The target is a DUF2284 domain-containing protein.

Target sequence: MAKICWSAEGADMASVIQRALGMHQKYGPGLSRDPRVRSLLDDYGQAIAQTGQLTQDLGIPAFCMACATRDGVCCFAGVERRYDEYLLLINLLLGAPAAWEKSAGPTCYFCGPQGCTLLAKHSFCHNFFCAEIKQALGGAGMAAINRQVGLELSCQWELERVLLPWLWAREKQDL

Starting minibinder sequence: RRRRRERIRKLIEELIDILKRLVEEDDEDAPGQAFAIARELYRDVPDLDELADILDRVIKYFRGDVDPEEIIDELQEILDE

Co-folded model of the target and the binder:
Amino acid sequence: MAKICWSAEGADMASVIQRALGMHQKYGPGLSRDPRVRSLLDDYGQAIAQTGQLTQDLGIPAFCMACATRDGVCCFAGVERRYDEYLLLINLLLGAPAAWEKSAGPTCYFCGPQGCTLLAKHSFCHNFFCAEIKQALGGAGMAAINRQVGLELSCQWELERVLLPWLWAREKQDL
Amino acid sequence: RRRRRERIRKLIEELIDILKRLVEEDDEDAPGQAFAIARELYRDVPDLDELADILDRVIKYFRGDVDPEEIIDELQEILDE
Repeated sequence: MAKICWSAEGADMASVIQRALGMHQKYGPGLSRDPRVRSLLDDYGQAIAQTGQLTQDLGIPAFCMACATRDGVCCFAGVERRYDEYLLLINLLLGAPAAWEKSAGPTCYFCGPQGCTLLAKHSFCHNFFCAEIKQALGGAGMAAINRQVGLELSCQWELERVLLPWLWAREKQDL
Repeated sequence: RRRRRERIRKLIEELIDILKRLVEEDDEDAPGQAFAIARELYRDVPDLDELADILDRVIKYFRGDVDPEEIIDELQEILDE
């Protein structure tokens, strides 16, 4: 696997967050008025909600809460380095809280007291099912959640393909 | 240019390896890893039409629409150029 991209050399997260906040302040109104961006944000938000409902129906949060109480939270420090300013900007556009503060202890920057504070998640964060969850869900349960995760990530990709060129064109003009 | 091209080449090689593990071993982690590499490649080569089409198909694989062997073959052709 790409060792450097995944684990070693994340940007300083405070700087990445500040760039995302700056882009949101500067471009947020324009992005919210763009009909293509608006429609893609709505589709993505709906997919995120559907994934959340499915995980709830499958009992995943209750299972993870019991495990976290016993063994500690699985979202370890360093996971946050997979997030760039564009994915954080998408979180802001979806309405995620902007007050991201590092949690105490050896956990991910975005892991808050009530769990992950992000709505738009990196694909790594979707693949993080422990063996106990996989066993509890069985083949049919895992297939259902993987299909829904695929739909969610497709929405994320379609949004990025519009959002990133939109931003890049405007950043070039601001030189 | 040489450094950018070598980075792109390394990422394509890594993507091929991931897709081969999916095909040969049914590696359950491979789809998410492939998605992550495809996203990184897109940031490096957003204007290369041939590669953008391949990356779009990697992502559509999660929807069951594309044979990963075809993606591997096309990526190998790009490397051979």

All structures and binding outcomes here are computed predictions, not measurements.

## Candidate 1: I59V

Problem: What is the binder mutation I59V likely to do to binding?

Solution: Likely enhance it greatly. In binder helix 3, Ile59 rests against target Trp157. Valine, one carbon smaller, keeps that contact and adds target Ser154, while binder Ala38 now also meets Trp157. The shorter side chain may let the helices settle closer around the tryptophan. This becomes the working design.

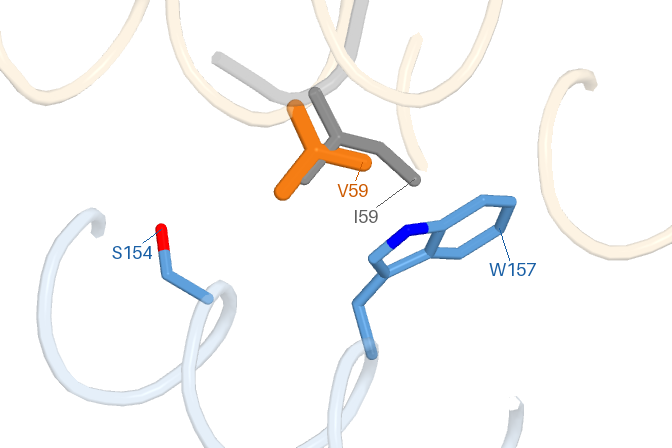
I59V beside target Ser154 and Trp157, with the old side chain gray, the new one orange and target residues blue. Throughout, dashed lines are the polar contacts of just the one model drawn; only those that persist from model to model count as bonds in the text.

## Candidate 2: D29F and D56E

Problem: Is the D29F/D56E variant affinity-enhancing, affinity-reducing or neutral?

Solution: Strongly affinity-reducing, by prediction. Binder Asp29, in helix 2, only grazes target Asn127, but Asp56, in helix 3, hydrogen-bonds to target Trp157 and forms a salt bridge with Arg161. The longer glutamate may upset that geometry, though this candidate cannot be placed reliably and either mutation could be responsible. Neither is kept.

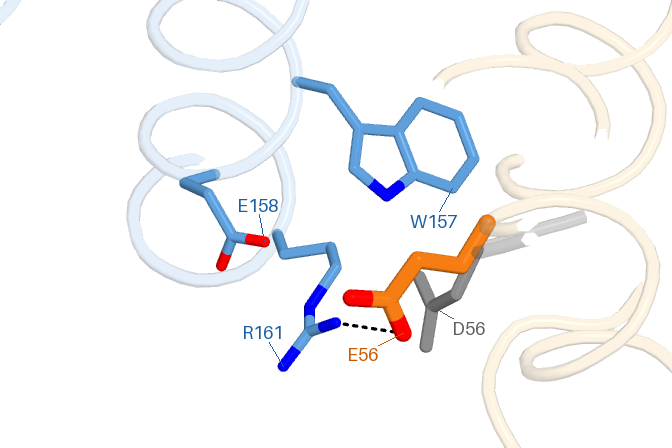
D56E with target Trp157, Glu158 and Arg161.

## Candidate 3: F62S

Problem: Is it true that F62S would leave binding unaffected?

Solution: No, predicted binding drops. The ring of Phe62, in binder helix 3, lies against target Gly150 and Leu153. Small, polar serine makes no lasting contact, so lost hydrophobic packing is the probable cost. Phe62 stays.

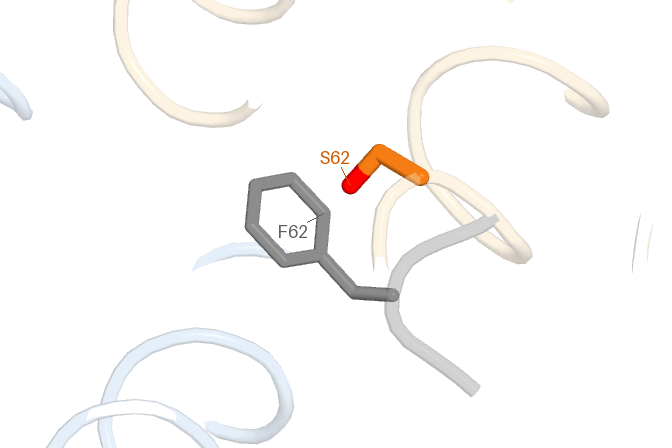
F62S, with the old binder laid onto the new pose and no target residue near enough to draw.

## Candidate 4: R43K and A52M

Problem: How does R43K with A52M rate as a change to binding?

Solution: Beneficial, the prediction says. In binder helix 2, Arg43 pairs with target Asp84 and Glu160 and touches Leu164. Lysine retains only the Asp84 bridge and leans on target Tyr86. Binder Arg39 gains its own bridge to Asp84, perhaps serving this acidic patch better. Met52, in helix 3, just brushes target Arg161, as alanine does. Their separate effects are unknown, and both join the working design.

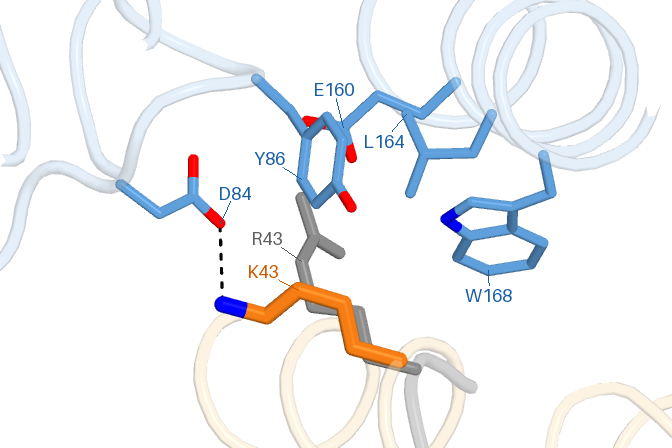
R43K among target Asp84, Tyr86, Glu160, Leu164 and Trp168.

## Candidate 5: E40L

Problem: Up, down or flat: binding after E40L?

Solution: Flat, as modelled. Glu40, in binder helix 2, sits near the like charge of target Asp84. Leucine removes that possible repulsion but scarcely reaches target Cys5, suggesting that neither side chain contributes much. Glu40 remains.

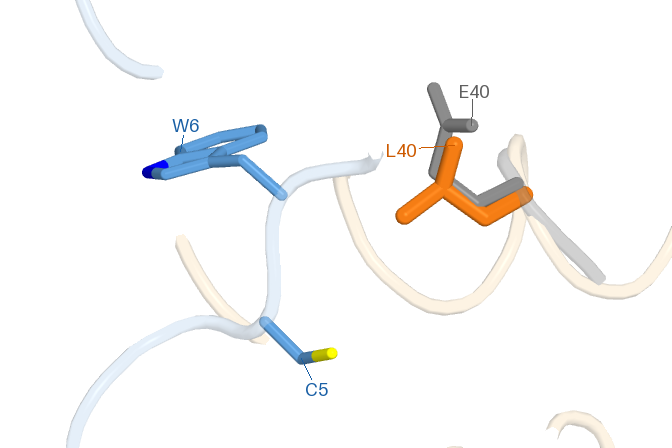
E40L near target Cys5 and Trp6.

## Candidate 6: E28Q

Problem: What is E28Q likely to do to binding?

Solution: Likely nothing. Glu28, in a binder loop, forms a salt bridge with target Lys134, whereas uncharged glutamine hydrogen-bonds to target Asn146. One polar contact seems to compensate for the other. The mutation is not adopted.

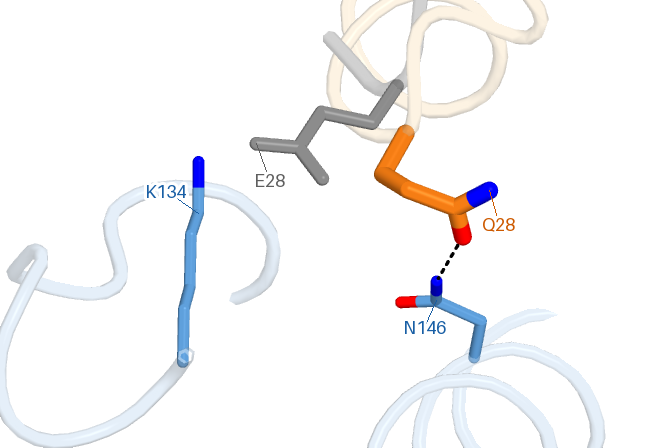
E28Q with target Lys134 and Asn146.

## Candidate 7: G32T and R63Q

Problem: Would you classify G32T/R63Q as affinity-enhancing, affinity-reducing or neutral?

Solution: Affinity-enhancing, by prediction. In binder helix 2, Thr32 preserves glycine's backbone hydrogen bond to target Ser123, and adds packing there and a hydrogen bond to Asn127. In helix 3, Arg63 only skims target Leu151 and Ser154, while Gln63 hydrogen-bonds to Ser154.

Elsewhere, binder Arg7, Glu14 and Ala36 gain contacts with target Cys5, Ile4 and Trp6, respectively, and binder Val59 leaves Ser154. Uncharged polar side chains plausibly suit these serine and asparagine partners, but neither mutation can be credited alone. Both are carried forward.

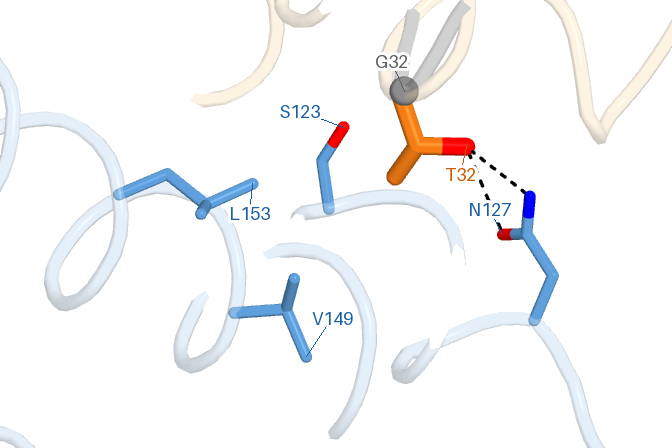
G32T with target Ser123, Asn127, Val149 and Leu153.

## Candidate 8: Y42N and F62L

Problem: Would Y42N with F62L leave binding unaffected?

Solution: No, predicted binding falls sharply. Tyr42, in binder helix 2, spans target Trp157, Arg161, Leu164 and Trp168, of which asparagine reaches only Trp157. In helix 3, F62L trades target Asn146 and Gly150 for Leu153. Losing broad aromatic surfaces probably hurts, though each ring's share is unclear. Both mutations are discarded.

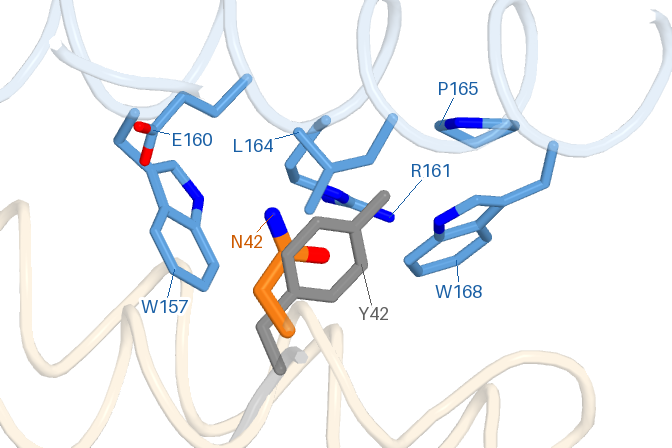
Y42N with target Trp157, Glu160, Arg161, Leu164, Pro165 and Trp168.

## Candidate 9: A38L

Problem: How would you rate A38L for binding?

Solution: Harmful, as computed. Ala38, in binder helix 2, already touches target Trp157. Leucine does too, but the binder shifts, its Phe35 leaving target Ser123 and meeting Gly150 and Ser154. The space appears too tight for the added bulk. Ala38 stays.

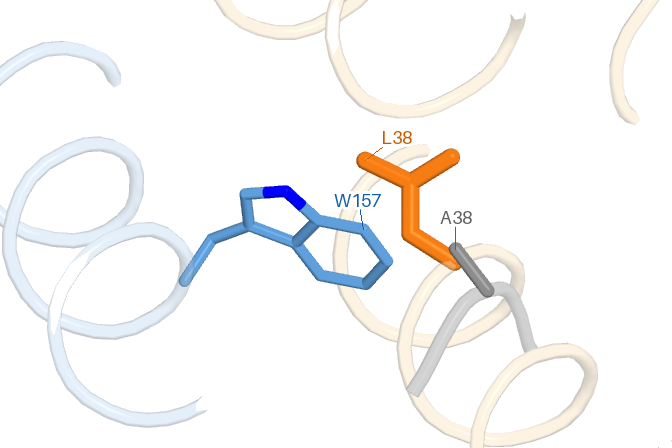
A38L against target Trp157.

## Candidate 10: R1S

Problem: Is binding up, down or flat after R1S?

Solution: Flat, by prediction. Neither side chain at the binder's N-terminus steadily engages the target. Binder Arg7 loses its hydrogen bond to target Cys5, and binder Glu40 its contacts with target Trp6 and the Ser7 backbone, which suggests these are dispensable. The working design is unchanged.

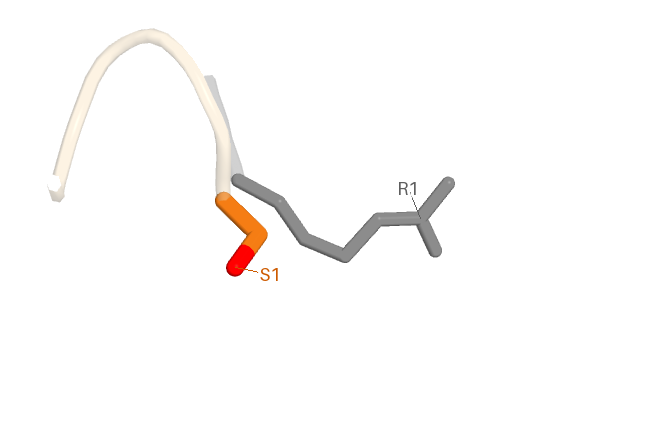
R1S, with no target residue close enough to draw.

## Candidate 11: F35L and P46S

Problem: What are F35L and P46S together likely to do to binding?

Solution: They are expected to diminish it greatly. Phe35, in binder helix 2, nestles among target Ser123, Leu153, Gln156 and Trp157, while leucine holds only Leu153. Binder loop position 46 touches target Trp168 as either proline or serine. The missing ring is therefore the likelier cause, although it is not tested alone. Neither mutation is kept.

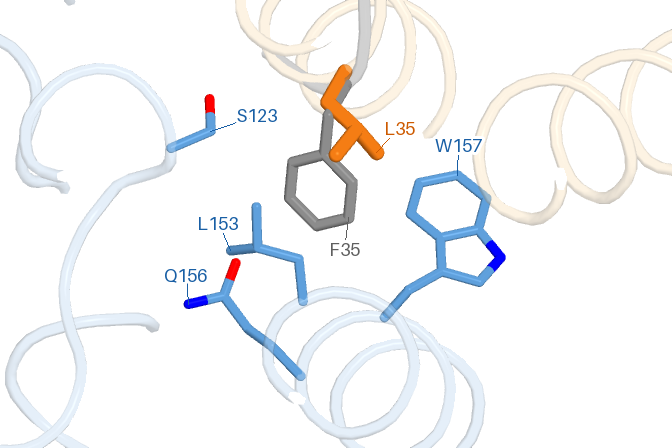
F35L among target Ser123, Leu153, Gln156 and Trp157.

## Candidate 12: E40R and L55A

Problem: Is E40R/L55A affinity-enhancing, affinity-reducing or neutral?

Solution: Affinity-reducing, as modelled. Binder Arg40 gains a salt bridge to target Glu9 but gives up glutamate's contacts with Trp6 and Ser7. In binder helix 3, Ala55 still touches target Trp157, with less hydrophobic surface to offer than leucine. Thinner packing may outweigh the new charge pair, but the effects cannot be separated. Both are set aside.

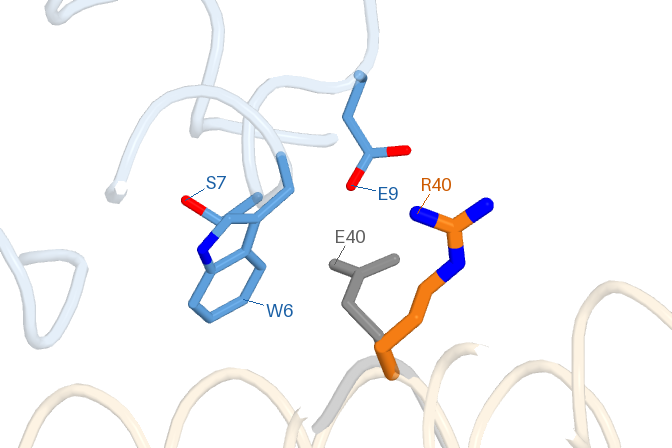
E40R near target Trp6, Ser7 and Glu9.

## Candidate 13: A38P and R39K

Problem: Is it true that A38P with R39K would leave binding as it is?

Solution: No, computed binding drops steeply. In the working design, Ala38 meets target Trp157, while Arg39 bridges target Asp84 and Glu160 and lies along Leu87. Proline may distort helix 2, and lysine may fail to span both acids. With no dependable bound structure, both ideas remain conjecture. Neither mutation is adopted.

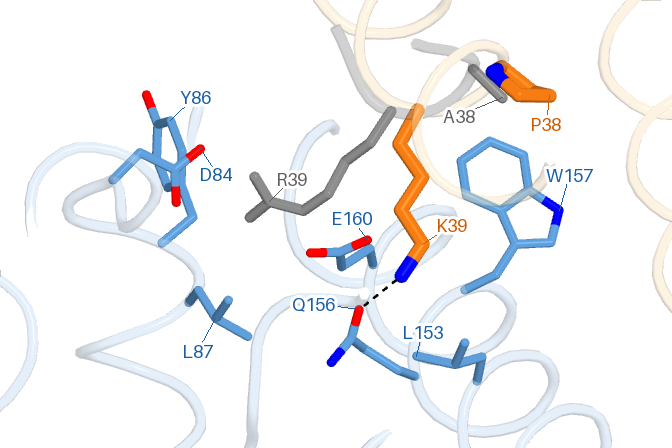
R39K and A38P with target Asp84, Tyr86, Leu87, Leu153, Gln156, Trp157 and Glu160.

## Candidate 14: M52F

Problem: How does M52F rate as a change to binding?

Solution: Harmful, according to the prediction. Met52, in binder helix 3, hardly reaches target Arg161, whereas phenylalanine presses against both Trp157 and Arg161. However, binder Tyr42 loses target Trp168, and binder Asp56 ends up near the like charge of target Glu158. The rigid ring may gain its contacts at its neighbours' expense. Met52 remains.

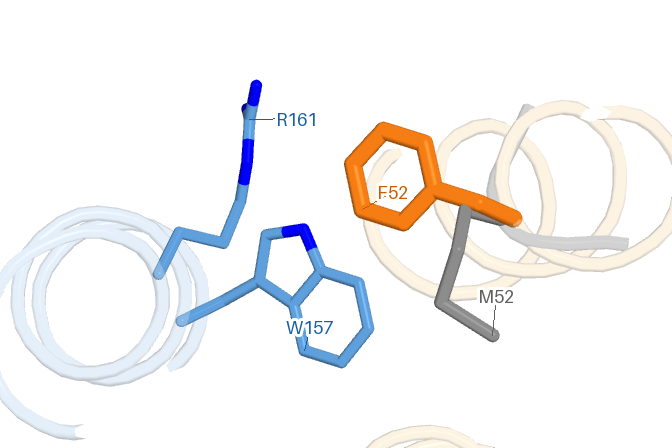
M52F beside target Trp157 and Arg161.

## Candidate 15: A38Y and D56W

Problem: Up, down or flat: binding after A38Y with D56W?

Solution: Far down, by prediction. Both new binder rings touch target Trp157, and Trp56 also meets target Glu158, but aspartate's hydrogen bond to Trp157 and salt bridge to Arg161 disappear. Crowding and lost polar pairing could each contribute. The working design keeps Ala38 and Asp56.

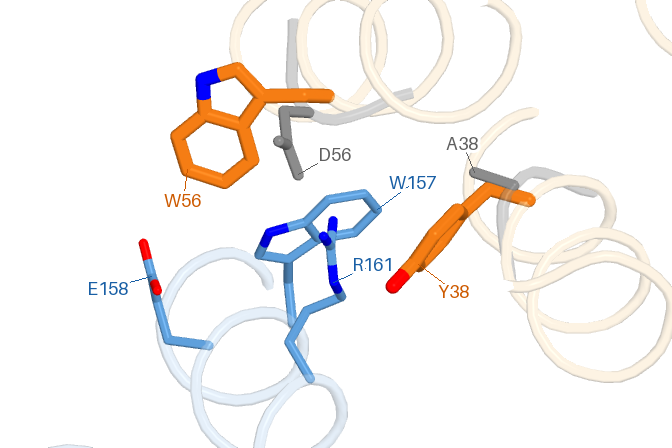
D56W and A38Y with target Trp157, Glu158 and Arg161.

## Candidate 16: A38E

Problem: What is A38E likely to do to binding?

Solution: It is expected to diminish it. Glutamate maintains alanine's contact with target Trp157 but brings bulk and charge against a largely nonpolar ring, and binder Glu40 loses its hydrogen bonds to target Ser7. As with leucine, size is a plausible problem. Ala38 stays.

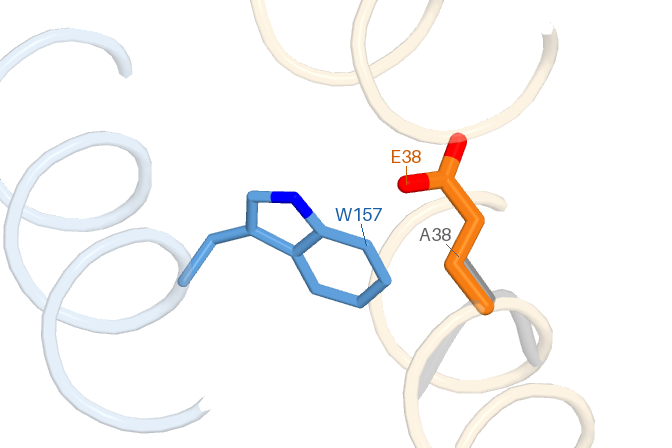
A38E against target Trp157.

## What the target wants

The best design overall is candidate 7, which carries I59V, R43K, A52M, G32T and R63Q. It is predicted to bind far better than the start, with a confidently modelled interface.

Final sequence: RRRRRERIRKLIEELIDILKRLVEEDDEDAPTQAFAIARELYKDVPDLDELMDILDRVVKYFQGDVDPEEIIDELQEILDE

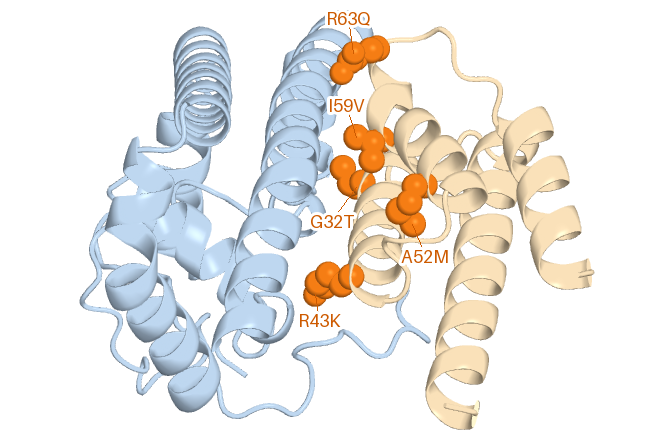
The whole final complex, with the target pale blue, the binder pale orange and side chains that differ from the start as orange spheres.

The predictions favor a close fit of binder helices 2 and 3 around target Trp157. On the binder, that means aromatic Phe35 and Tyr42, small Ala38, compact Val59 and hydrophobic Leu55, with Phe62 packing farther along the same target helix. They also favor binder Asp56 opposite target Trp157 and Arg161, positive Arg39 and Lys43 at the target's Asp84 and Glu160 patch, and hydrogen bonds from binder Thr32 and Gln63. Single mutations support the preferences at 38, 59 and 62, while the others rest on paired changes and contacts.

The predictions disfavor enlarging binder Ala38, putting phenylalanine at 52, or stripping the interface of its aromatic rings, and are indifferent to the single changes tried at 1, 28 and 40. Around target Trp157, they favor a snug fit over added bulk.